The target is an ArsR/SmtB family transcription factor from Anaerolinea, or possibly one domain of it.

Target sequence: MELNLSSTRDIADLARFLQMIGNPLRLEILFCLLEQPCCVCELSSKLNHRQPCISQHLMRLRQAGLVNAKREGWKKYYFIPSPGVKKYLLCLQENWQGGLFNFLEHEKNA

The site is mostly helical. It combines nonpolar target residues such as F31, L34, L90 and W96 with the charged E35, K86, K87 and E94 and the polar Q93 and Q97. The binder is an antibody Fv, numbered sequentially along each chain, and it starts without a reliably placed pose.

Starting design: VH: QVQLVQSGAEMKKPGASVKVSCKASGYTFTNYYIHWVRQAPGQGLEWMGWINPKKGETNYAQKFQDWVTMTRDTSINTAYMELRLRSDDTAVYYCARGWIFTSVGAASDWGQGTLVTVSS VL: DIQMTQSPSFLSASVGDRVTITCRASQGVEFYLAWYQQKPGKAPKLLIYAADILRRGVPSRFGGSGSGTEFTLTISSLQPEDFATYYCQQSSGNGRTFGPGTKVEIK

Folding the sequences together gives this model.
Amino acid sequence: MELNLSSTRDIADLARFLQMIGNPLRLEILFCLLEQPCCVCELSSKLNHRQPCISQHLMRLRQAGLVNAKREGWKKYYFIPSPGVKKYLLCLQENWQGGLFNFLEHEKNA
Amino acid sequence: QVQLVQSGAEMKKPGASVKVSCKASGYTFTNYYIHWVRQAPGQGLEWMGWINPKKGETNYAQKFQDWVTMTRDTSINTAYMELRLRSDDTAVYYCARGWIFTSVGAASDWGQGTLVTVSS
Amino acid sequence: DIQMTQSPSFLSASVGDRVTITCRASQGVEFYLAWYQQKPGKAPKLLIYAADILRRGVPSRFGGSGSGTEFTLTISSLQPEDFATYYCQQSSGNGRTFGPGTKVEIK
């Protein structure tokens, strides 16, 4: 995560980041992009959602700075530019194993 | 708690097939990729492939392409690995749970392993 | 396929020693690198993911570092329970290749 939490604005920025990723489809998009850069057609196929829906969420993620795009050949490929965001998403996945109850119980295994 | 419980040891001859099961509990089965990894006696770990239980999509290591089939039954939270056996396929076969909705990342939870012995 | 190597293949160490194991990938894998510990007859146990993030419940004497093609696992003060075989694994979505392993034994 690249947010600085040293001020009230930093807390607001963190909250906005959490609101952005707190959508099921946007989370799924981000997890696919951890694997590799993807175009809209690949995401549509992997996630079983129509391309206009995927594009809308990608635009929101791009406007928030969480994804970017680059053109390779005839297609636009989306990717997560920040290594910190990628590591946060991986950390979230590791700590969320087994759902909310398992996440809340992680300290029992210390 | 997350558990992956595998079927028991098997003794087979070359040319036969084996189907190892991996029953998952303690989490939402369809949300996590299942990886299969084997280890021949005295040897290292060898990744065989993964299955995404939600759609049944698979990805196999090149070495196992044409020899392995990975499937699942979401009604009983069970993944399967079927392998056409050759004489050098004696190994312990592990299933392991990957990460939510993605094939990247680490395998955080492992089954106990299933010894498959291939002898003529 | 991305090929992984580890060095050393084998090391002998005493309790309290600092141990360093190196893992190298044939292509860049960013930080998609994990370290596992395996004891005889047991399934592997995940220690470190994303190159340098310690899994919940793993002792703080374990540490990981590196990115791209070269990675290290360090045990800052070896304990009796740390004698095992250690594997790295790249998990960048282009296959998932294990290193050959490093066996850590009592000196």

All structures and binding outcomes here are computed rather than measured. Each design is compared with the baseline, the best design up to that point.

## Design 1: Both chains

Q: What follows from VH S103→R + VH S108→D + VL Y32→Q + VL S92→Y?

A: The design is predicted to bind worse. It adds charges to CDR-H3 and moves aromatic bulk between light-chain loops, but with no dependable pose, contacts cannot explain the result.

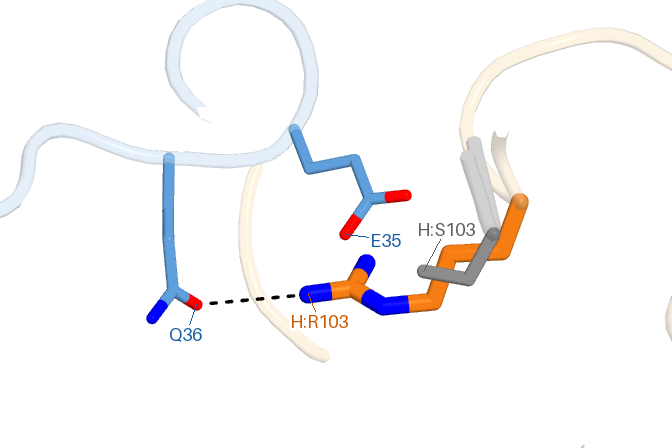
VH S103→R with target E35 and Q36, showing the old side chain in gray, the new in orange and target residues in blue. Throughout, dashed lines are the polar contacts of just the one model drawn; a bond that most other predictions lack is treated as absent in the text.

## Design 2: VL position 30

Q: What does VL E30→L do in CDR-L1?

A: Predicted affinity falls. A nonpolar side chain replaces an acid, though the pose is too uncertain to identify a lost partner.

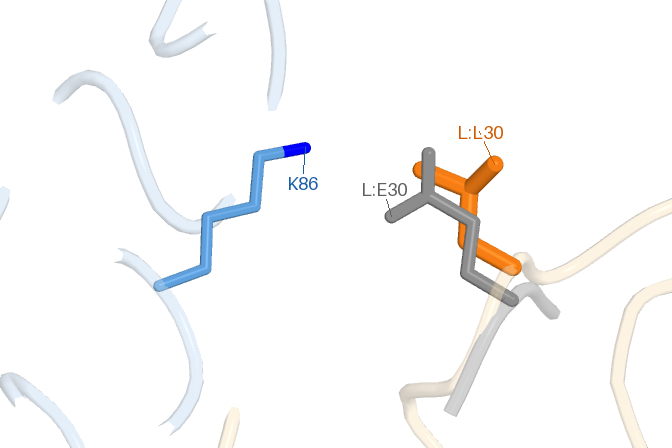
VL E30→L with target K86.

## Design 3: VL position 32

Q: How does VL Y32→D fare in the same loop?

A: It is computed to be unfavorable. A broad ring gives way to a short acid, but the placement remains unresolved and offers no structural explanation.

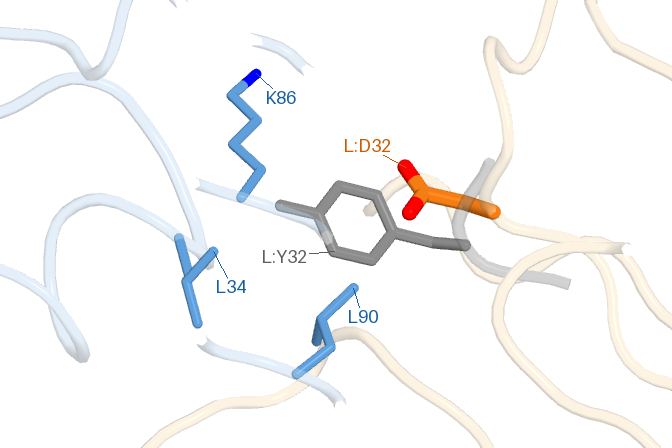
VL Y32→D with target L34, K86 and L90.

## Design 4: Across the loops

Q: What about VH S108→R + VL E30→W + VL R56→G + VL G93→R?

A: Together they are expected to reduce affinity. Charge and bulk shift across several loops without yielding a settled pose, so no substitution can be singled out.

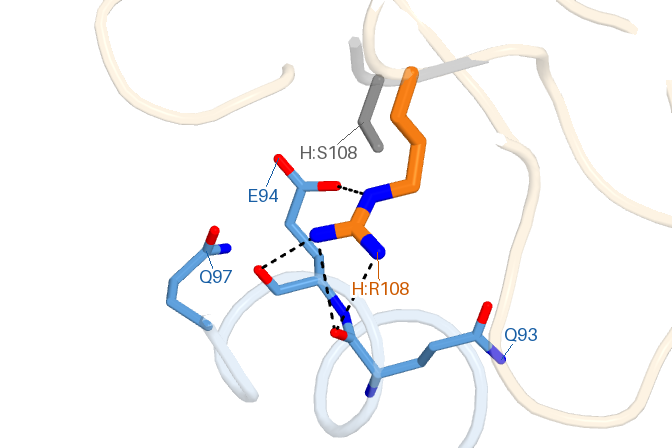
VH S108→R with target Q93, E94 and Q97.

## Design 5: VL position 31

Q: What happens with VL F31→I in CDR-L1?

A: Predicted affinity rises, and this becomes the baseline. The Fv now has a credible pose, with VL I31 resting against target K87. Lysine has a hydrocarbon stem beneath its charge, and a compact branched side chain may fit along it more easily than a rigid ring.

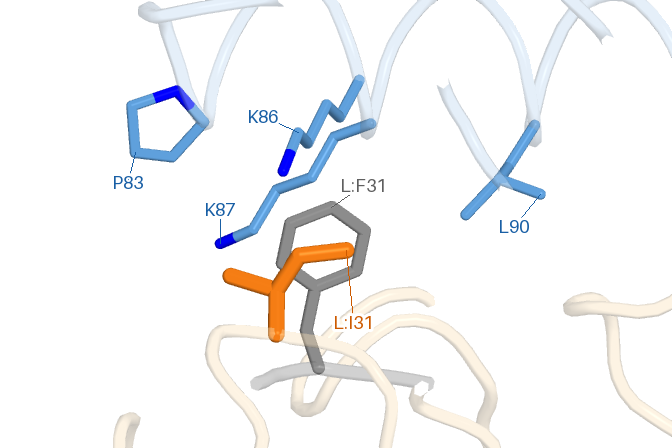
VL F31→I with target P83, K86, K87 and L90.

## Design 6: Loops and framework

Q: What is the effect of VH V104→R + VL E30→Q + VL Y49→N + VL G93→N?

A: The design is predicted to bind much worse, and its pose becomes unreliable. In the baseline, VH V104 lies against target L34 and E35, VL E30 forms a salt bridge with K86, and VL G93 grazes E35. Framework residue VL Y49 covers target L90, C91 and E94 and hydrogen-bonds to E94. Disturbing any of these could contribute.

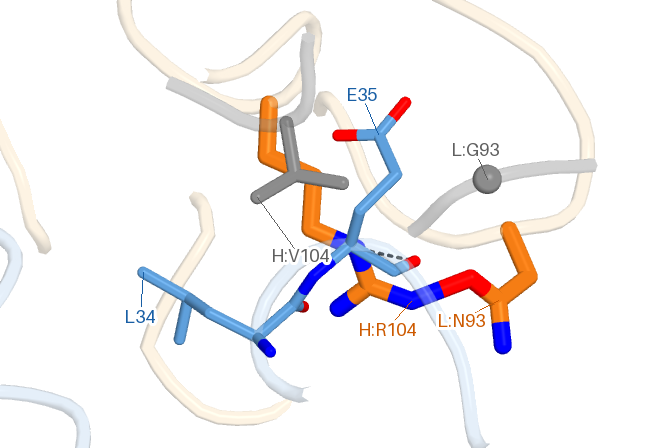
VH V104→R and VL G93→N with target L34 and E35.

## Design 7: VH position 99

Q: How does CDR-H3 respond to VH W99→F?

A: The substitution is expected to enhance affinity greatly, and it joins the baseline. Tryptophan contacts target L90, Q93 and E94 and hydrogen-bonds to the L90 backbone, while phenylalanine keeps only the packing with Q93 and E94. Elsewhere, VH I100 gains packing with target W96, VH T102 with Q93, and VL Y32 with L34. The smaller ring may let its neighbors settle closer, outweighing the lost bond.

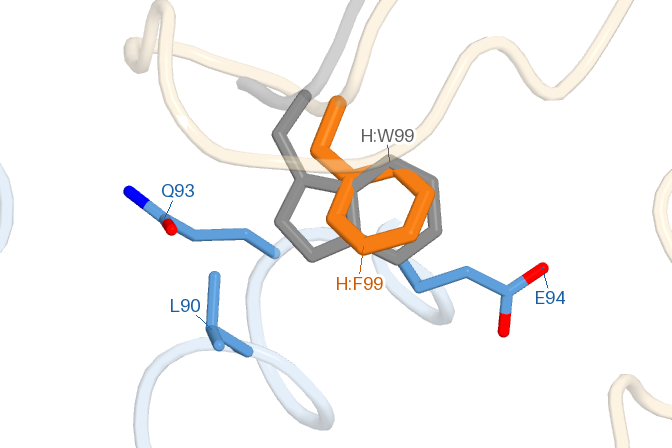
VH W99→F with target L90, Q93 and E94.

## Design 8: A ring at VL 30

Q: What does VL E30→W do by itself?

A: Predicted affinity falls sharply. The salt bridge to target K86 disappears, and tryptophan finds no lasting contact. VL Y32 also loses its packing with target L34. A new hydrogen bond from VH Y33 to target E35 apparently cannot compensate.

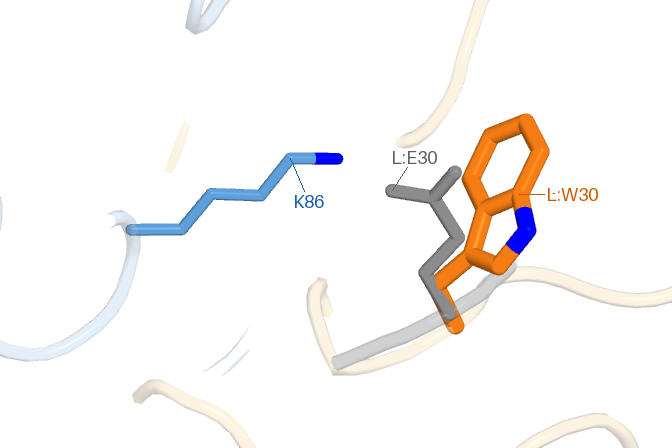
VL E30→W with target K86.

## Design 9: Heavy loops and CDR-L1

Q: How does VH Y32→F + VH F99→M + VH S103→A + VL I31→T turn out?

A: It is computed to be strongly unfavorable, with no trustworthy pose. In the baseline, VH Y32 hydrogen-bonds to the target W96 backbone, and the VH S103 backbone bonds to E35. VH F99 packs against target Q93 and E94, and VL I31 against K87. Losing hydroxyls, a ring and nonpolar surface together leaves the cause ambiguous.

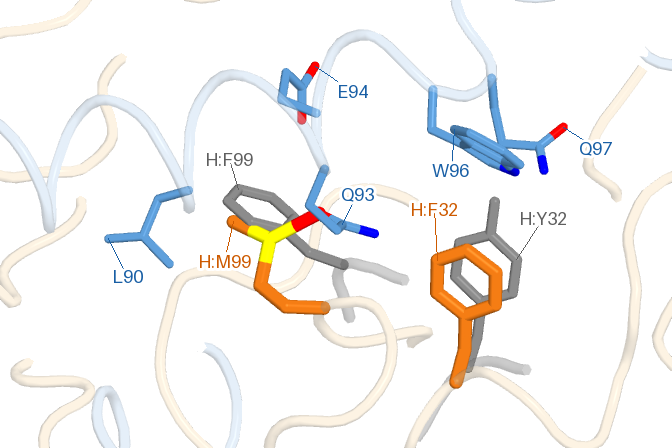
VH F99→M and VH Y32→F with target L90, Q93, E94, W96 and Q97.

## Design 10: VH position 103

Q: What comes of VH S103→Y in CDR-H3?

A: Predicted affinity is essentially unchanged, so the baseline stays. A backbone hydrogen bond to target E35 gives way to packing against the same residue, and VH F99 reaches target L90. The gains and loss seem to balance.

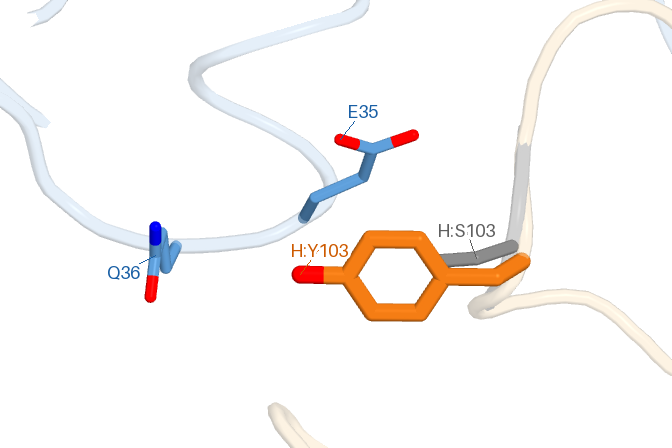
VH S103→Y with target E35 and Q36.

## Design 11: An acid at VL 32

Q: What does VL Y32→D do on the present baseline?

A: The design is predicted to bind far worse. Tyrosine lies across target L34 and L90 and hydrogen-bonds to the L34 backbone, whereas aspartate holds no stable contact. A short, charged side chain is probably a poor cover for these leucines.

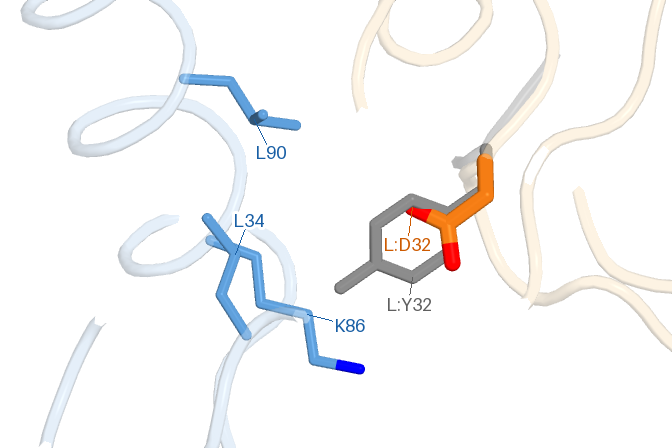
VL Y32→D with target L34, K86 and L90.

## Design 12: A base at VL 30

Q: What if the charge is reversed with VL E30→K?

A: This is expected to reduce affinity greatly. The salt bridge with target K86 is replaced by positive charges close together, although VH F99 gains contact with target L90. Leucine and tryptophan are also predicted to be worse here, which points to a need for negative charge.

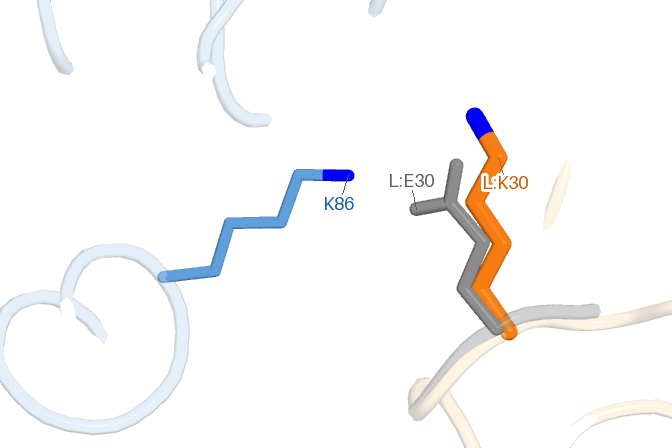
VL E30→K with target K86.

## Design 13: A hydroxyl at VH 99

Q: How does VH F99→Y compare?

A: It is computed to be unfavorable. Tyrosine adds packing with target L90 and a hydrogen bond to E94. VH K55 bonds to the target S45 backbone, while VH I100 and F101 reach target F31 and E28, respectively.

However, VH I100 loses its packing with target W96, VH T102 its packing with Q93, and VH S103 its bond to E35. Like tryptophan, tyrosine may gain a local bond at the expense of the loop's overall fit.

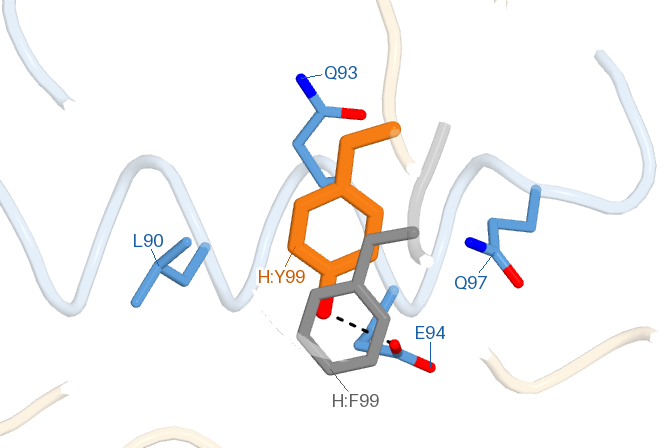
VH F99→Y with target L90, Q93, E94 and Q97.

## Design 14: An amide at VL 32

Q: What happens with the uncharged VL Y32→N?

A: Predicted affinity falls. Asparagine keeps neither the packing with target L34 and L90 nor the bond to the L34 backbone. The drop is smaller than with aspartate, suggesting that losing the ring is costly and a negative charge adds to the cost.

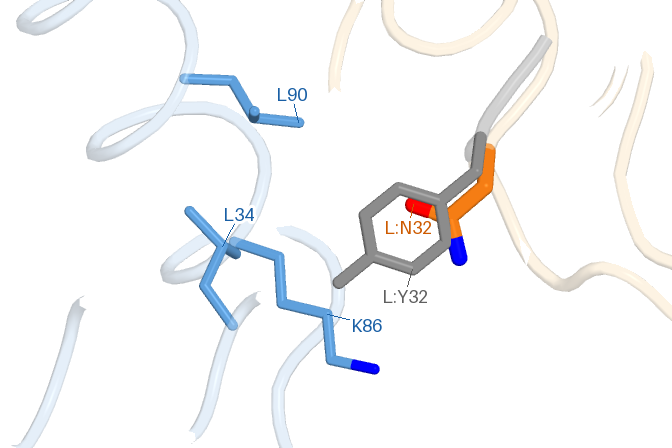
VL Y32→N with target L34, K86 and L90.

## Design 15: VL position 49

Q: What does the framework substitution VL Y49→F do?

A: The design is predicted to bind worse. The ring keeps target C91 and E94 and adds L90. VH F99 also reaches L90, and VH Y32 engages target Q97. Yet VH I100 and T102 lose their packing with target W96 and Q93. That shift in CDR-H3 may matter, since the local contacts do not explain the decline.

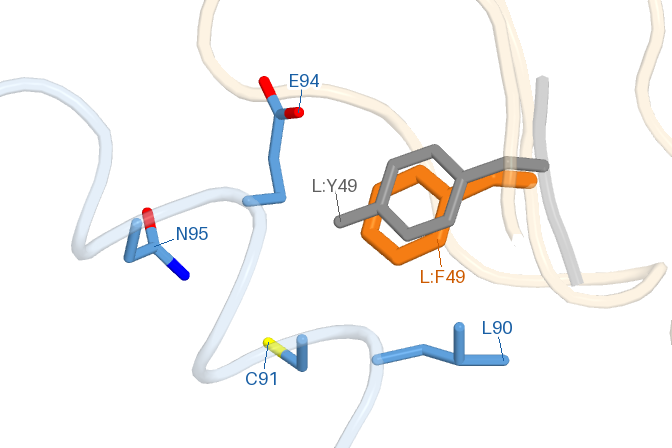
VL Y49→F with target L90, C91, E94 and N95.

## Design 16: Aromatics and an acid

Q: What results from VH Y33→F + VH F101→Y + VL E30→D + VL Y49→L?

A: Predicted affinity falls steeply, though most contacts survive. VH 33 still brushes target E35, VH 101 still meets target F31, and VL D30 keeps the salt bridge to K86. VL L49 retains target E94 but trades C91 for L90, while VH F99 gains L90 and VL I31 gains K86. Losing the ring at VL 49 may contribute, but the contacts do not account for so large a drop.

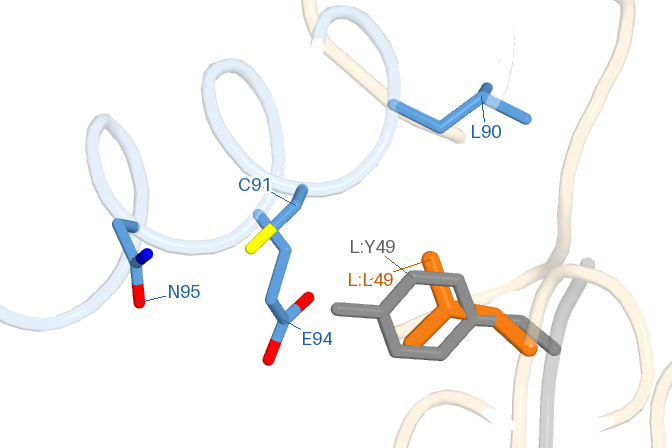
VL Y49→L with target L90, C91, E94 and N95.

## Design 17: CDR-H3 and CDR-L1

Q: And VH I100→A + VH S103→Y + VH A106→G + VL E30→D?

A: The combination is computed to be favorable and becomes the baseline. VH A100 keeps the contacts with target Q93 and W96 and adds a backbone-to-backbone hydrogen bond with Q93. VH Y103 swaps a bond to target E35 for packing, VL D30 preserves the K86 salt bridge, and VH 106 has no persistent contact before or after.

VH F99 gains target L90, VH F101 gains W96 and VL I31 gains K86, while VH V104 loses L34. Smaller side chains may let CDR-H3 approach more closely, but no substitution can take sole credit, and VH S103→Y alone makes little predicted difference.

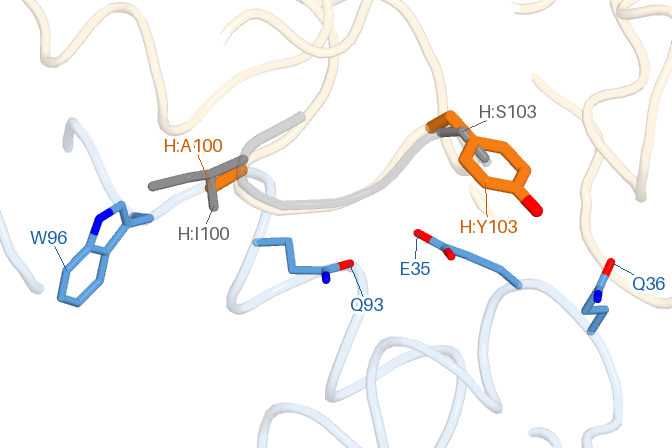
VH I100→A and VH S103→Y with target E35, Q36, Q93 and W96.

## Design 18: VL position 94

Q: What does VL N94→K do in CDR-L3?

A: The design is predicted to bind about equally well, and the substitution is not kept. Asparagine has no regular partner, and lysine only skims target Q36, while VH T102 gains packing with target E35. This position probably lies too near the edge to matter much.

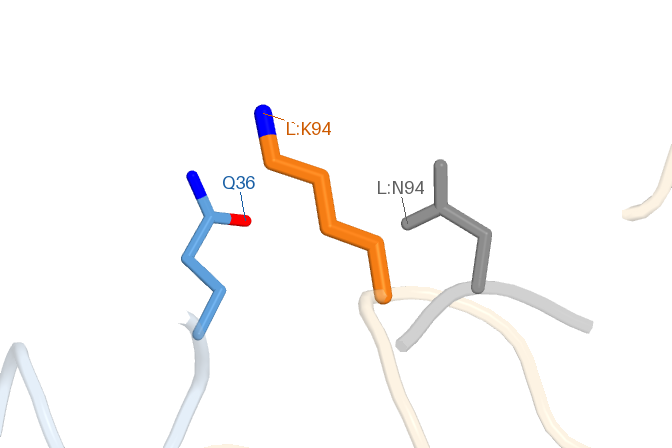
VL N94→K with target Q36.

## What the target wants

The best design overall is design 17, which carries VH W99→F + VH I100→A + VH S103→Y + VH A106→G + VL E30→D + VL F31→I. It has a confidently modelled interface and is predicted to bind far better than the start.

Final design: VH: QVQLVQSGAEMKKPGASVKVSCKASGYTFTNYYIHWVRQAPGQGLEWMGWINPKKGETNYAQKFQDWVTMTRDTSINTAYMELRLRSDDTAVYYCARGFAFTYVGGASDWGQGTLVTVSS VL: DIQMTQSPSFLSASVGDRVTITCRASQGVDIYLAWYQQKPGKAPKLLIYAADILRRGVPSRFGGSGSGTEFTLTISSLQPEDFATYYCQQSSGNGRTFGPGTKVEIK

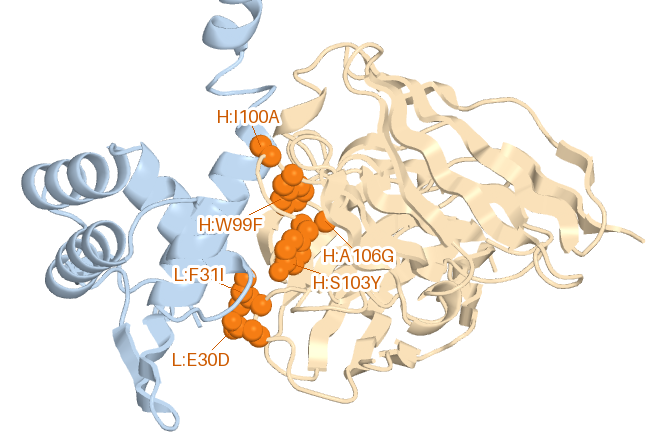
The whole final complex, with the target pale blue, the binder pale orange and side chains that differ from the start as orange spheres.

In CDR-H3, the predictions favor phenylalanine at VH 99, against target L90, Q93 and E94, over tryptophan or tyrosine. Alanine at VH 100 suits a backbone approach to target Q93, though it is tested only in combination. VH F101 covers target F31 and W96, and VH 102 to 104 meet E35, with either serine or tyrosine tolerated at 103.

On the light chain, they favor an acid at VL 30 for target K86, isoleucine at VL 31 along K86 and K87, tyrosine at VL 32 over L34 and L90, and tyrosine at VL 49 against L90, C91 and E94. The final model also has salt bridges from VL D52 to target K87 and VL R55 to E94, and packing of VH Y27 and Y32 against Q97, though no design isolates their value.

The predictions argue against a nonpolar or positive residue facing target K86, a short polar residue over the leucines, and substitutions that add a local contact while loosening the hold of CDR-H3 on target Q93 and W96.